# Reshaping a nanobody against a DUF5615 domain protein

The starting design was a nanobody (VHH) modelled against a DUF5615 domain-containing protein from Bacteroidota.

Target sequence: MKILLDENLPKQLKIDFGTDYYVKTVRDMDWLGKKNGELLGLIVFNGFDYFITIDKNLRHQQNLDRIELKIFLLLAVNNRRESLQVLVDKIKNKIKEGNLQKINEIS

Starting nanobody: QVQLVESGGGLVQAGGSLRLSCAASGSIRGIERMGWYRQAPGKQRELVAAILDDGSTGYADSVKGRFTISRDNAKNTVYLQMNSLKPGDTAVYYCNLLMSTKIYQKSYWGQGTQVTVSS

Numbering runs sequentially along each chain and follows no antibody scheme. All structures and effects described here came from computer prediction, with nothing measured.

The nanobody's CDR2 lay against a target helix: L52 rested on K11, Q12 and I15, while D53 and D54 formed salt bridges with K11. From CDR1, E32 paired with target K14 and K24, and R33 hydrogen-bonded to the backbone of G18. CDR3 followed the target's Y22–K24 strand, with K102 reaching target D30.

Each round added substitutions to the best sequence so far, the working design, and was compared with it.

## Round 1: L52->Y and D53->Y

The variant with L52->Y and D53->Y probably bound far less strongly. No reliable pose emerged. Adjacent bulky rings may have crowded the target helix, and tyrosine lacks the negative charge that had paired D53 with target K11.

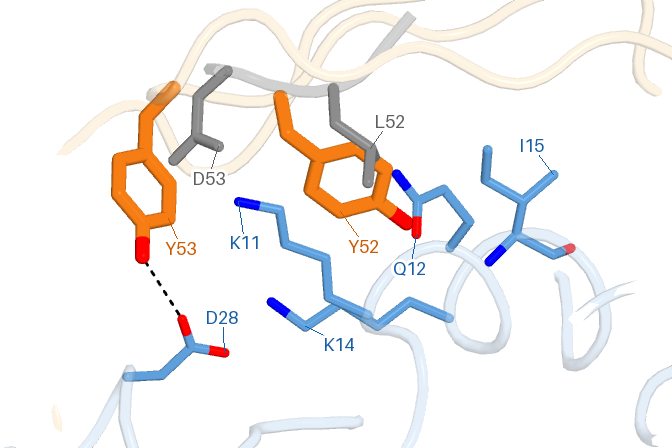
L52->Y and D53->Y near target K11, Q12 and I15, with old side chains gray, new ones orange and target residues blue. Each close-up shows one of several predicted models, with close polar atoms joined by dashes; the text follows the consensus of the predictions, so the two can differ.

## Round 2: R33->G and D53->N

Predicted affinity following R33->G and D53->N turned out much lower, and the nanobody could not be placed with confidence. Glycine has no side chain to reach target G18, and asparagine keeps aspartate's shape without its charge. Either loss could have mattered.

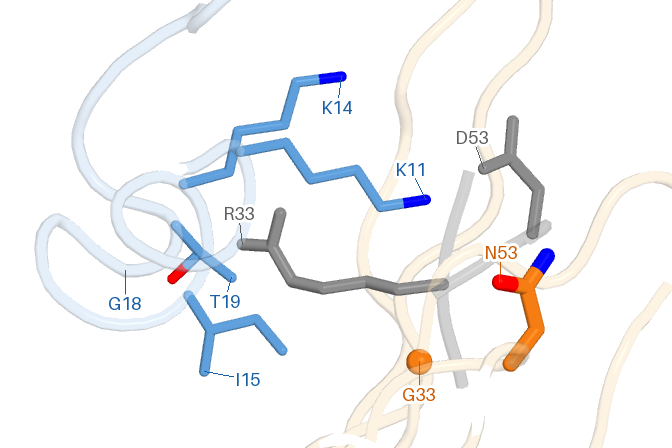
R33->G and D53->N near target K11, K14 and G18.

## Round 3: T57->Y and K102->V

The form carrying T57->Y and K102->V was predicted to grip the target less tightly. Position 57 stayed at the fringe of the interface. Valine still touched target M29 but lost the salt bridge to D30 and the backbone bond to Y22, a plausible cost. Elsewhere, binder R33 gained a bond to the target K14 backbone, and L52 slipped off Q12.

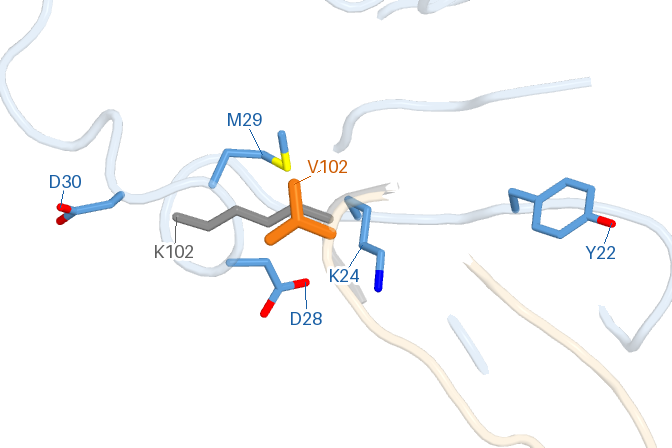
K102->V near target Y22, M29 and D30.

## Round 4: R33->H, L52->D and S100->F

Once R33->H, L52->D and S100->F were in the sequence, expected affinity was far lower. With no dependable pose, the cause stayed uncertain. Aspartate put a charge where leucine had covered hydrophobic target I15, while the other substitutions replaced side chains that had bonded to G18 and K24.

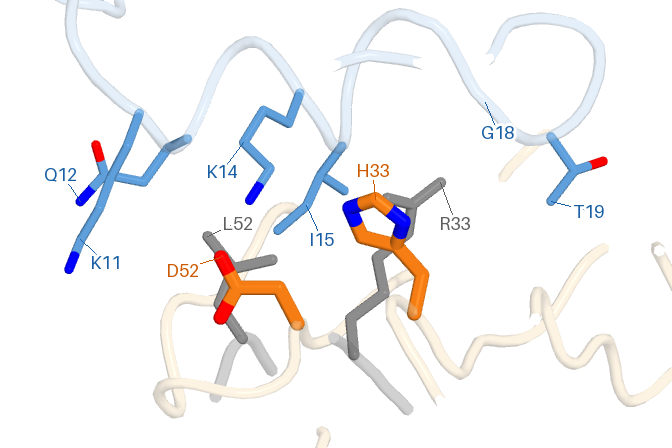
L52->D and R33->H near target Q12, I15 and G18.

## Round 5: R33->W and I103->W

When R33->W and I103->W were introduced, the modelled complex was weaker. W33 exchanged the hydrogen bond to target G18 for packing across K14, I15, G18 and T19. W103, like isoleucine, only grazed target Y22, and binder S107 settled against T19. Broader contact brought no benefit, and the contacts did not reveal why.

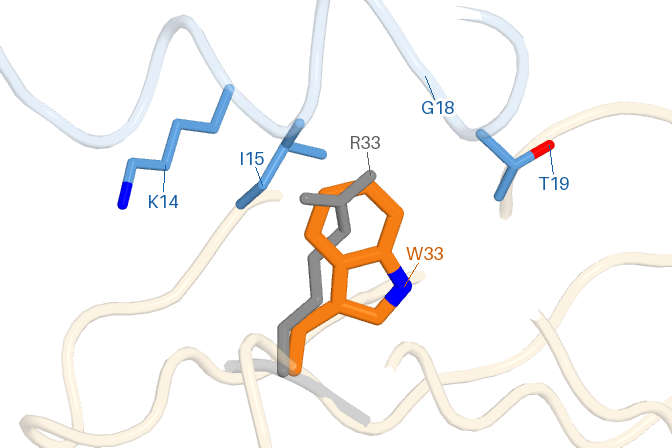
R33->W near target K14, I15, G18 and T19.

## Round 6: G58->R and S100->R

The G58->R and S100->R variant probably bound much less strongly, and its placement was uncertain. Glycine had sat near target I15 and R81, and serine had bonded to K24. Each arginine therefore added bulk and positive charge near a positive target residue, which may have been unfavorable.

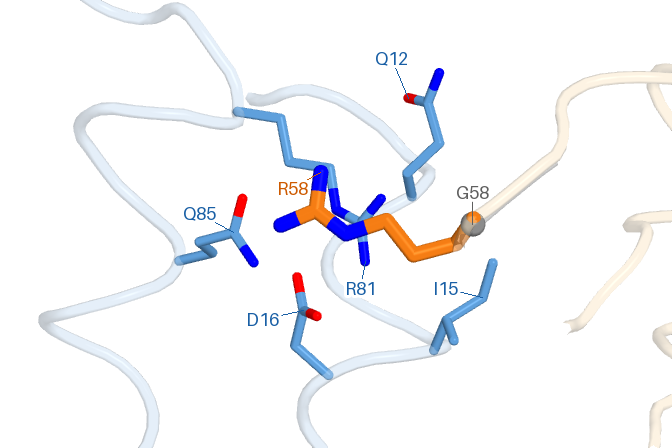
G58->R near target I15 and R81, with the variant laid onto the earlier design's pose.

## Round 7: R33->M and S56->Y

Computed affinity following R33->M and S56->Y turned out higher. Methionine gave up the bond to target G18 and lay against I15. Serine 56 had packed only on target Q12, whereas tyrosine spanned Q12, I15 and R81 and hydrogen-bonded to R81. Binder L47 lost its contact with I15, and L52 with K11.

Nonpolar cover for I15, together with a hydroxyl for the polar rim, offered a reasonable explanation, though neither substitution was tested alone. This became the working design.

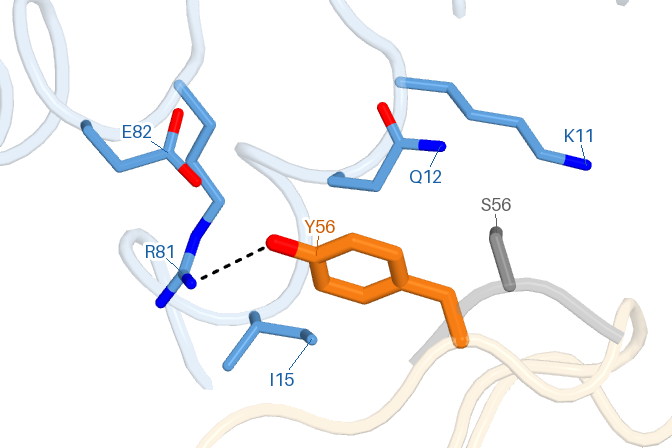
S56->Y near target Q12, I15 and R81.

## Round 8: L98->R, I103->L and Y104->G

The form with L98->R, I103->L and Y104->G was expected to hold the target less tightly. R98 reached the backbone of target G18, which leucine had only skimmed, while position 103 remained marginal. G104 and Q105 gained bonds to the target strand at K24 and V23, but T101 and K102 lost theirs to Y22, and E32 lost its salt bridge to K24. The exchange was not kept.

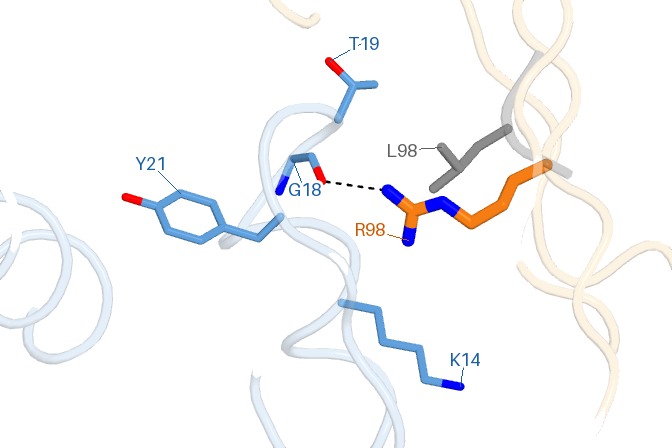
L98->R near target G18, T19 and Y21.

## Round 9: L52->P and T101->S

With L52->P and T101->S in the sequence, predicted affinity was far lower. Proline retained contact with target I15 but not Q12, and the backbone bond from position 101 was to target K24 instead of Y22. Proline's shorter reach and constrained backbone may have suited CDR2 poorly.

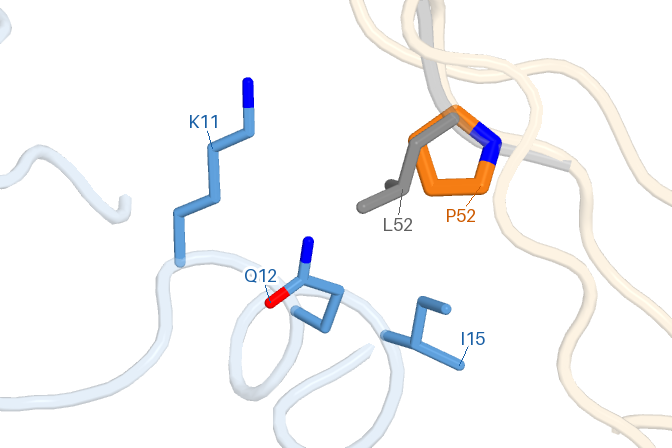
L52->P near target K11, Q12 and I15.

## Round 10: S100->A, K102->E and S107->I

When S100->A, K102->E and S107->I were introduced, the predicted complex was much weaker. Alanine dropped the hydrogen bond to target K24, and isoleucine gained packing on T19. E102 kept the backbone bond to target Y22 but lost M29 and the D30 salt bridge. Placing a negative charge near D30 was a likely liability.

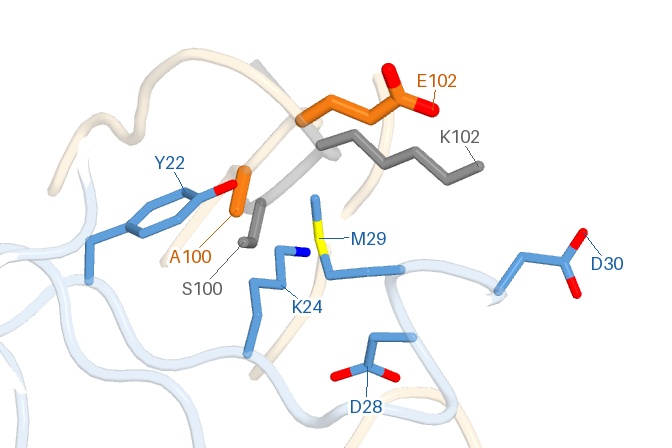
K102->E and S100->A near target K24, M29 and D30.

## Round 11: G58->V, Q105->K and S107->Y

The variant combining G58->V, Q105->K and S107->Y probably bound far less strongly. No trustworthy arrangement was found. Glutamine had bonded to the backbone of target Y21 and rested on Y22. Lysine may have disturbed that fit, or the larger residues at 58 and 107 may have lacked room.

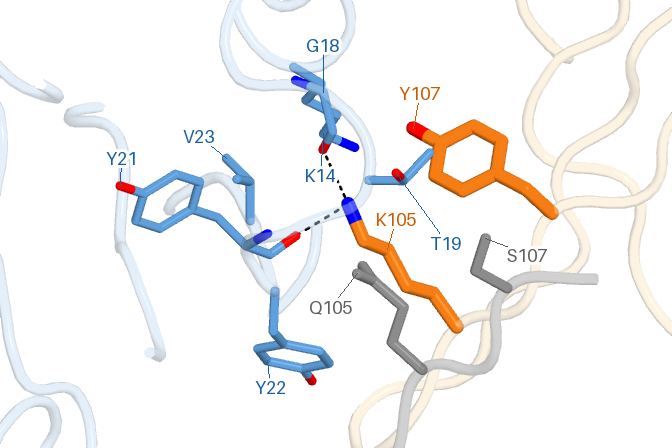
Q105->K and S107->Y near target T19, Y21 and Y22.

## Round 12: L52->S and G58->I

Expected affinity following L52->S and G58->I turned out much lower, again without a credible pose. Serine offers little of the nonpolar surface that leucine had laid on target Q12 and I15, and branched isoleucine may not have fitted where glycine sat.

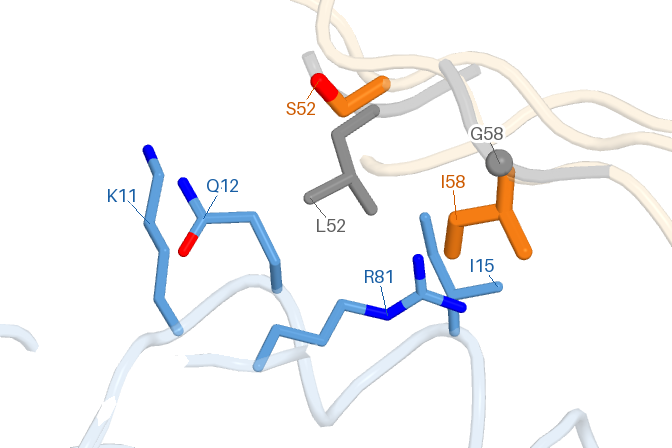
L52->S and G58->I near target Q12, I15 and R81, with the variant laid onto the earlier design's pose.

## Round 13: M33->T, L98->H and I103->Y

The form bearing M33->T, L98->H and I103->Y had a far looser modelled grip. Threonine, apparently too short, lost methionine's contact with target I15. The new rings at 98 and 103 only brushed the target, and binder Q105 lost its bond to the Y21 backbone.

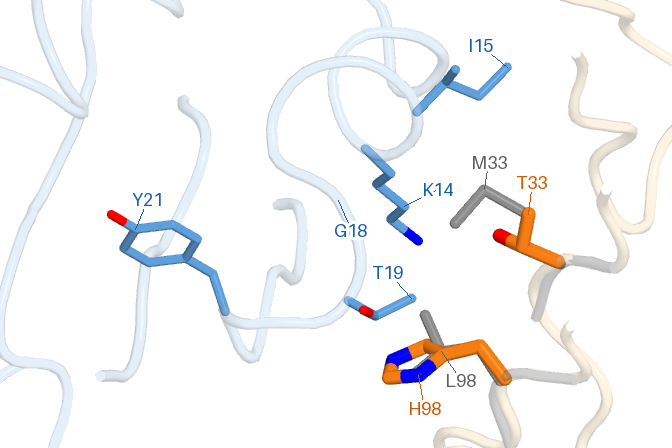
M33->T and L98->H near target I15, T19 and Y21.

## Round 14: S100->N and K102->R

Once S100->N and K102->R were present, computed affinity was lower. Position 100 switched its hydrogen bond from target K24 to the V23 backbone. Arginine preserved the Y22 and M29 contacts but formed no salt bridge with D30, suggesting that geometry mattered there as well as charge.

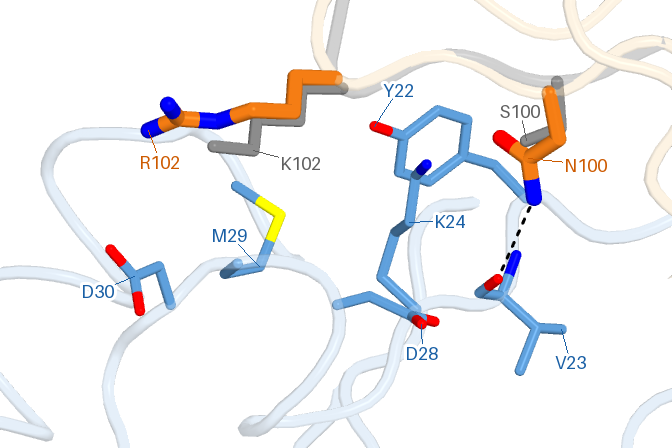
K102->R and S100->N near target V23, K24 and D30.

## Round 15: D53->F and G58->H

When D53->F and G58->H were introduced, the modelled complex was far weaker. Histidine made new contact with target I15 and bonded to R81, but phenylalanine lost the K11 salt bridge and found no stable partner. Binder E32, A50 and D54 also lost contacts, with K24, I15 and K11 respectively. These losses apparently outweighed the local gain.

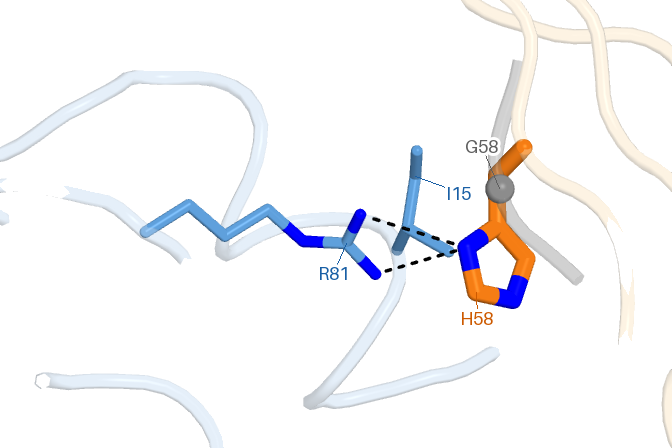
G58->H near target I15 and R81.

## Round 16: Y56->D and S100->Y

The Y56->D and S100->Y variant probably bound much less strongly. Aspartate touched target K11 and bonded to Q12, but abandoned I15 and R81. Y100 packed against target Y22 and K24 in place of serine's hydrogen bond, while binder K102 lost M29 and D30. Binder L47 regained I15, and L52 shifted from Q12 to K11. The damage may have come from either end of the interface.

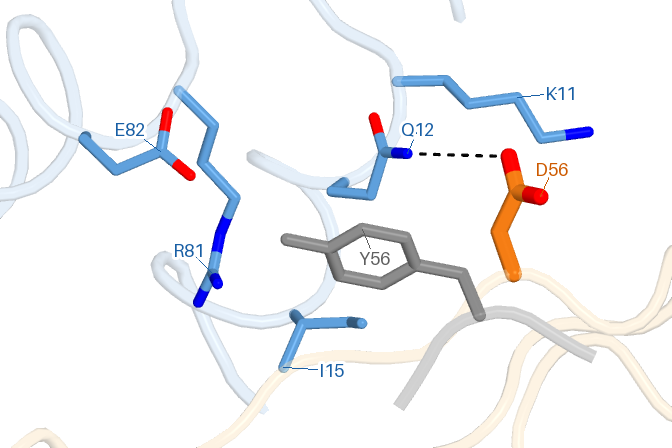
Y56->D near target K11, Q12, I15 and R81.

## Round 17: L98->R and Y104->M

Predicted affinity following L98->R and Y104->M turned out higher. R98 bonded to the backbone of target G18, and M104, replacing a tyrosine that had hardly met the target, made a backbone bond to K24. Binder Q105 gained a bond to V23, and D54 to Q12. The E32–K24 salt bridge and the bonds from T101 and K102 to Y22 disappeared.

Round 8 had shown nearly the same rearrangement with the opposite outcome. This variant kept I103 and had methionine instead of glycine at 104, so a less flexible loop may have helped, although the contacts could not establish that. It became the working design.

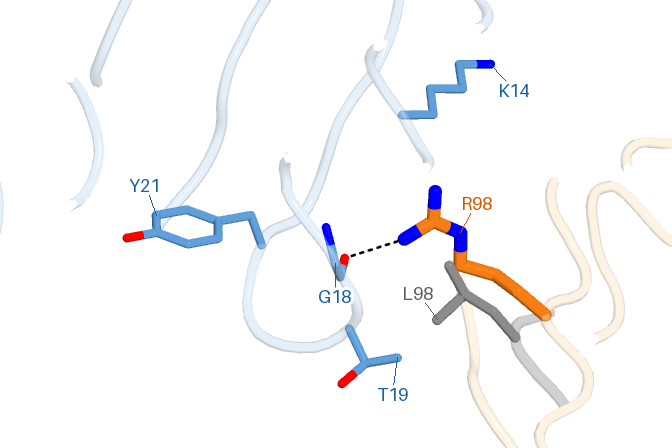
L98->R near target K14, G18 and T19.

## Round 18: S100->A, I103->H and S107->N

The form with S100->A, I103->H and S107->N was predicted to grip the target more tightly. Alanine surrendered the hydrogen bond to target K24, but H103 gained a backbone bond to Y22, and N107 rested on T19, where serine had made no lasting contact. Binder M33 also reached K14. S100->A had appeared in round 10 too, so its effect seemed to depend on the surrounding sequence. All three substitutions were kept.

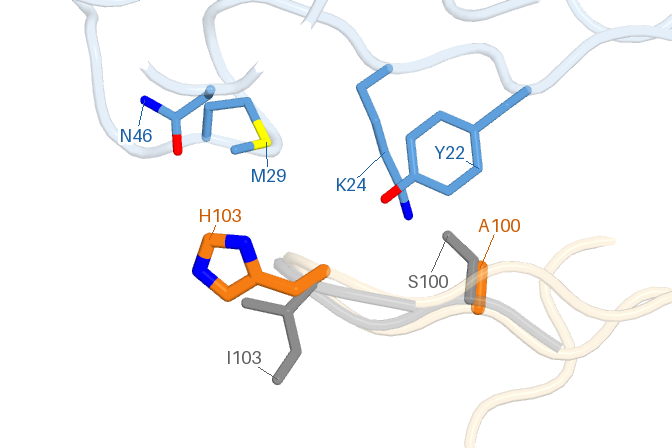
I103->H and S100->A near target Y22, K24 and M29.

## The final design and what the target favors

The design from round 18 was the best overall, with a confidently modelled interface and predicted binding far stronger than at the start. It carried R33->M, S56->Y, L98->R, S100->A, I103->H, Y104->M and S107->N.

Final nanobody: QVQLVESGGGLVQAGGSLRLSCAASGSIRGIEMMGWYRQAPGKQRELVAAILDDGYTGYADSVKGRFTISRDNAKNTVYLQMNSLKPGDTAVYYCNLRMATKHMQKNYWGQGTQVTVSS

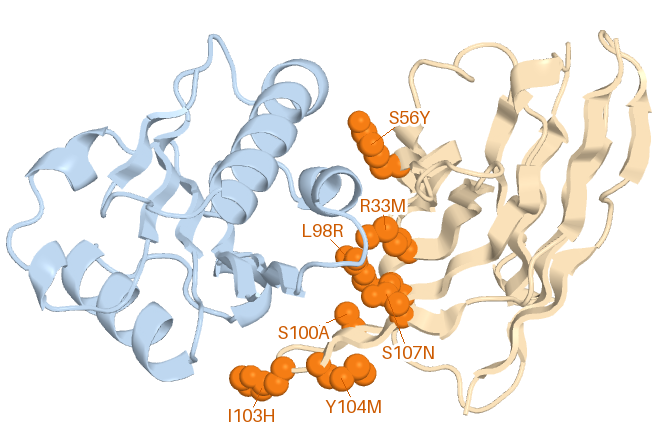
The final complex, with the target pale blue, the binder pale orange and side chains that differ from the start as orange spheres.

Along the target helix, the predictions favored nonpolar cover for I15 from binder M33, A50 and L52. They also favored a tyrosine at 56, which reached target R81 and finally E82, and acidic side chains at 32, 53 and 54 facing target K14 and K11.

Along the target strand, they favored backbone pairing with Y22 and K24, here through binder T101, H103 and M104, with Q105 bonding to Y21 and V23. Around it, the preferred arrangement had arginine at 98 for the target G18 backbone, lysine at 102 for D30, a small residue at 100, and binder Y37, N107 and W109 against T19.

Every variant that replaced binder L52, D53, G58 or K102 was predicted to bind less well, as was every one with a bulky residue at 100. Because substitutions always came in groups, these are patterns and do not prove individual effects. The predictions favored leaving those four residues alone, keeping position 100 small, and weighing each new contact against those it displaced.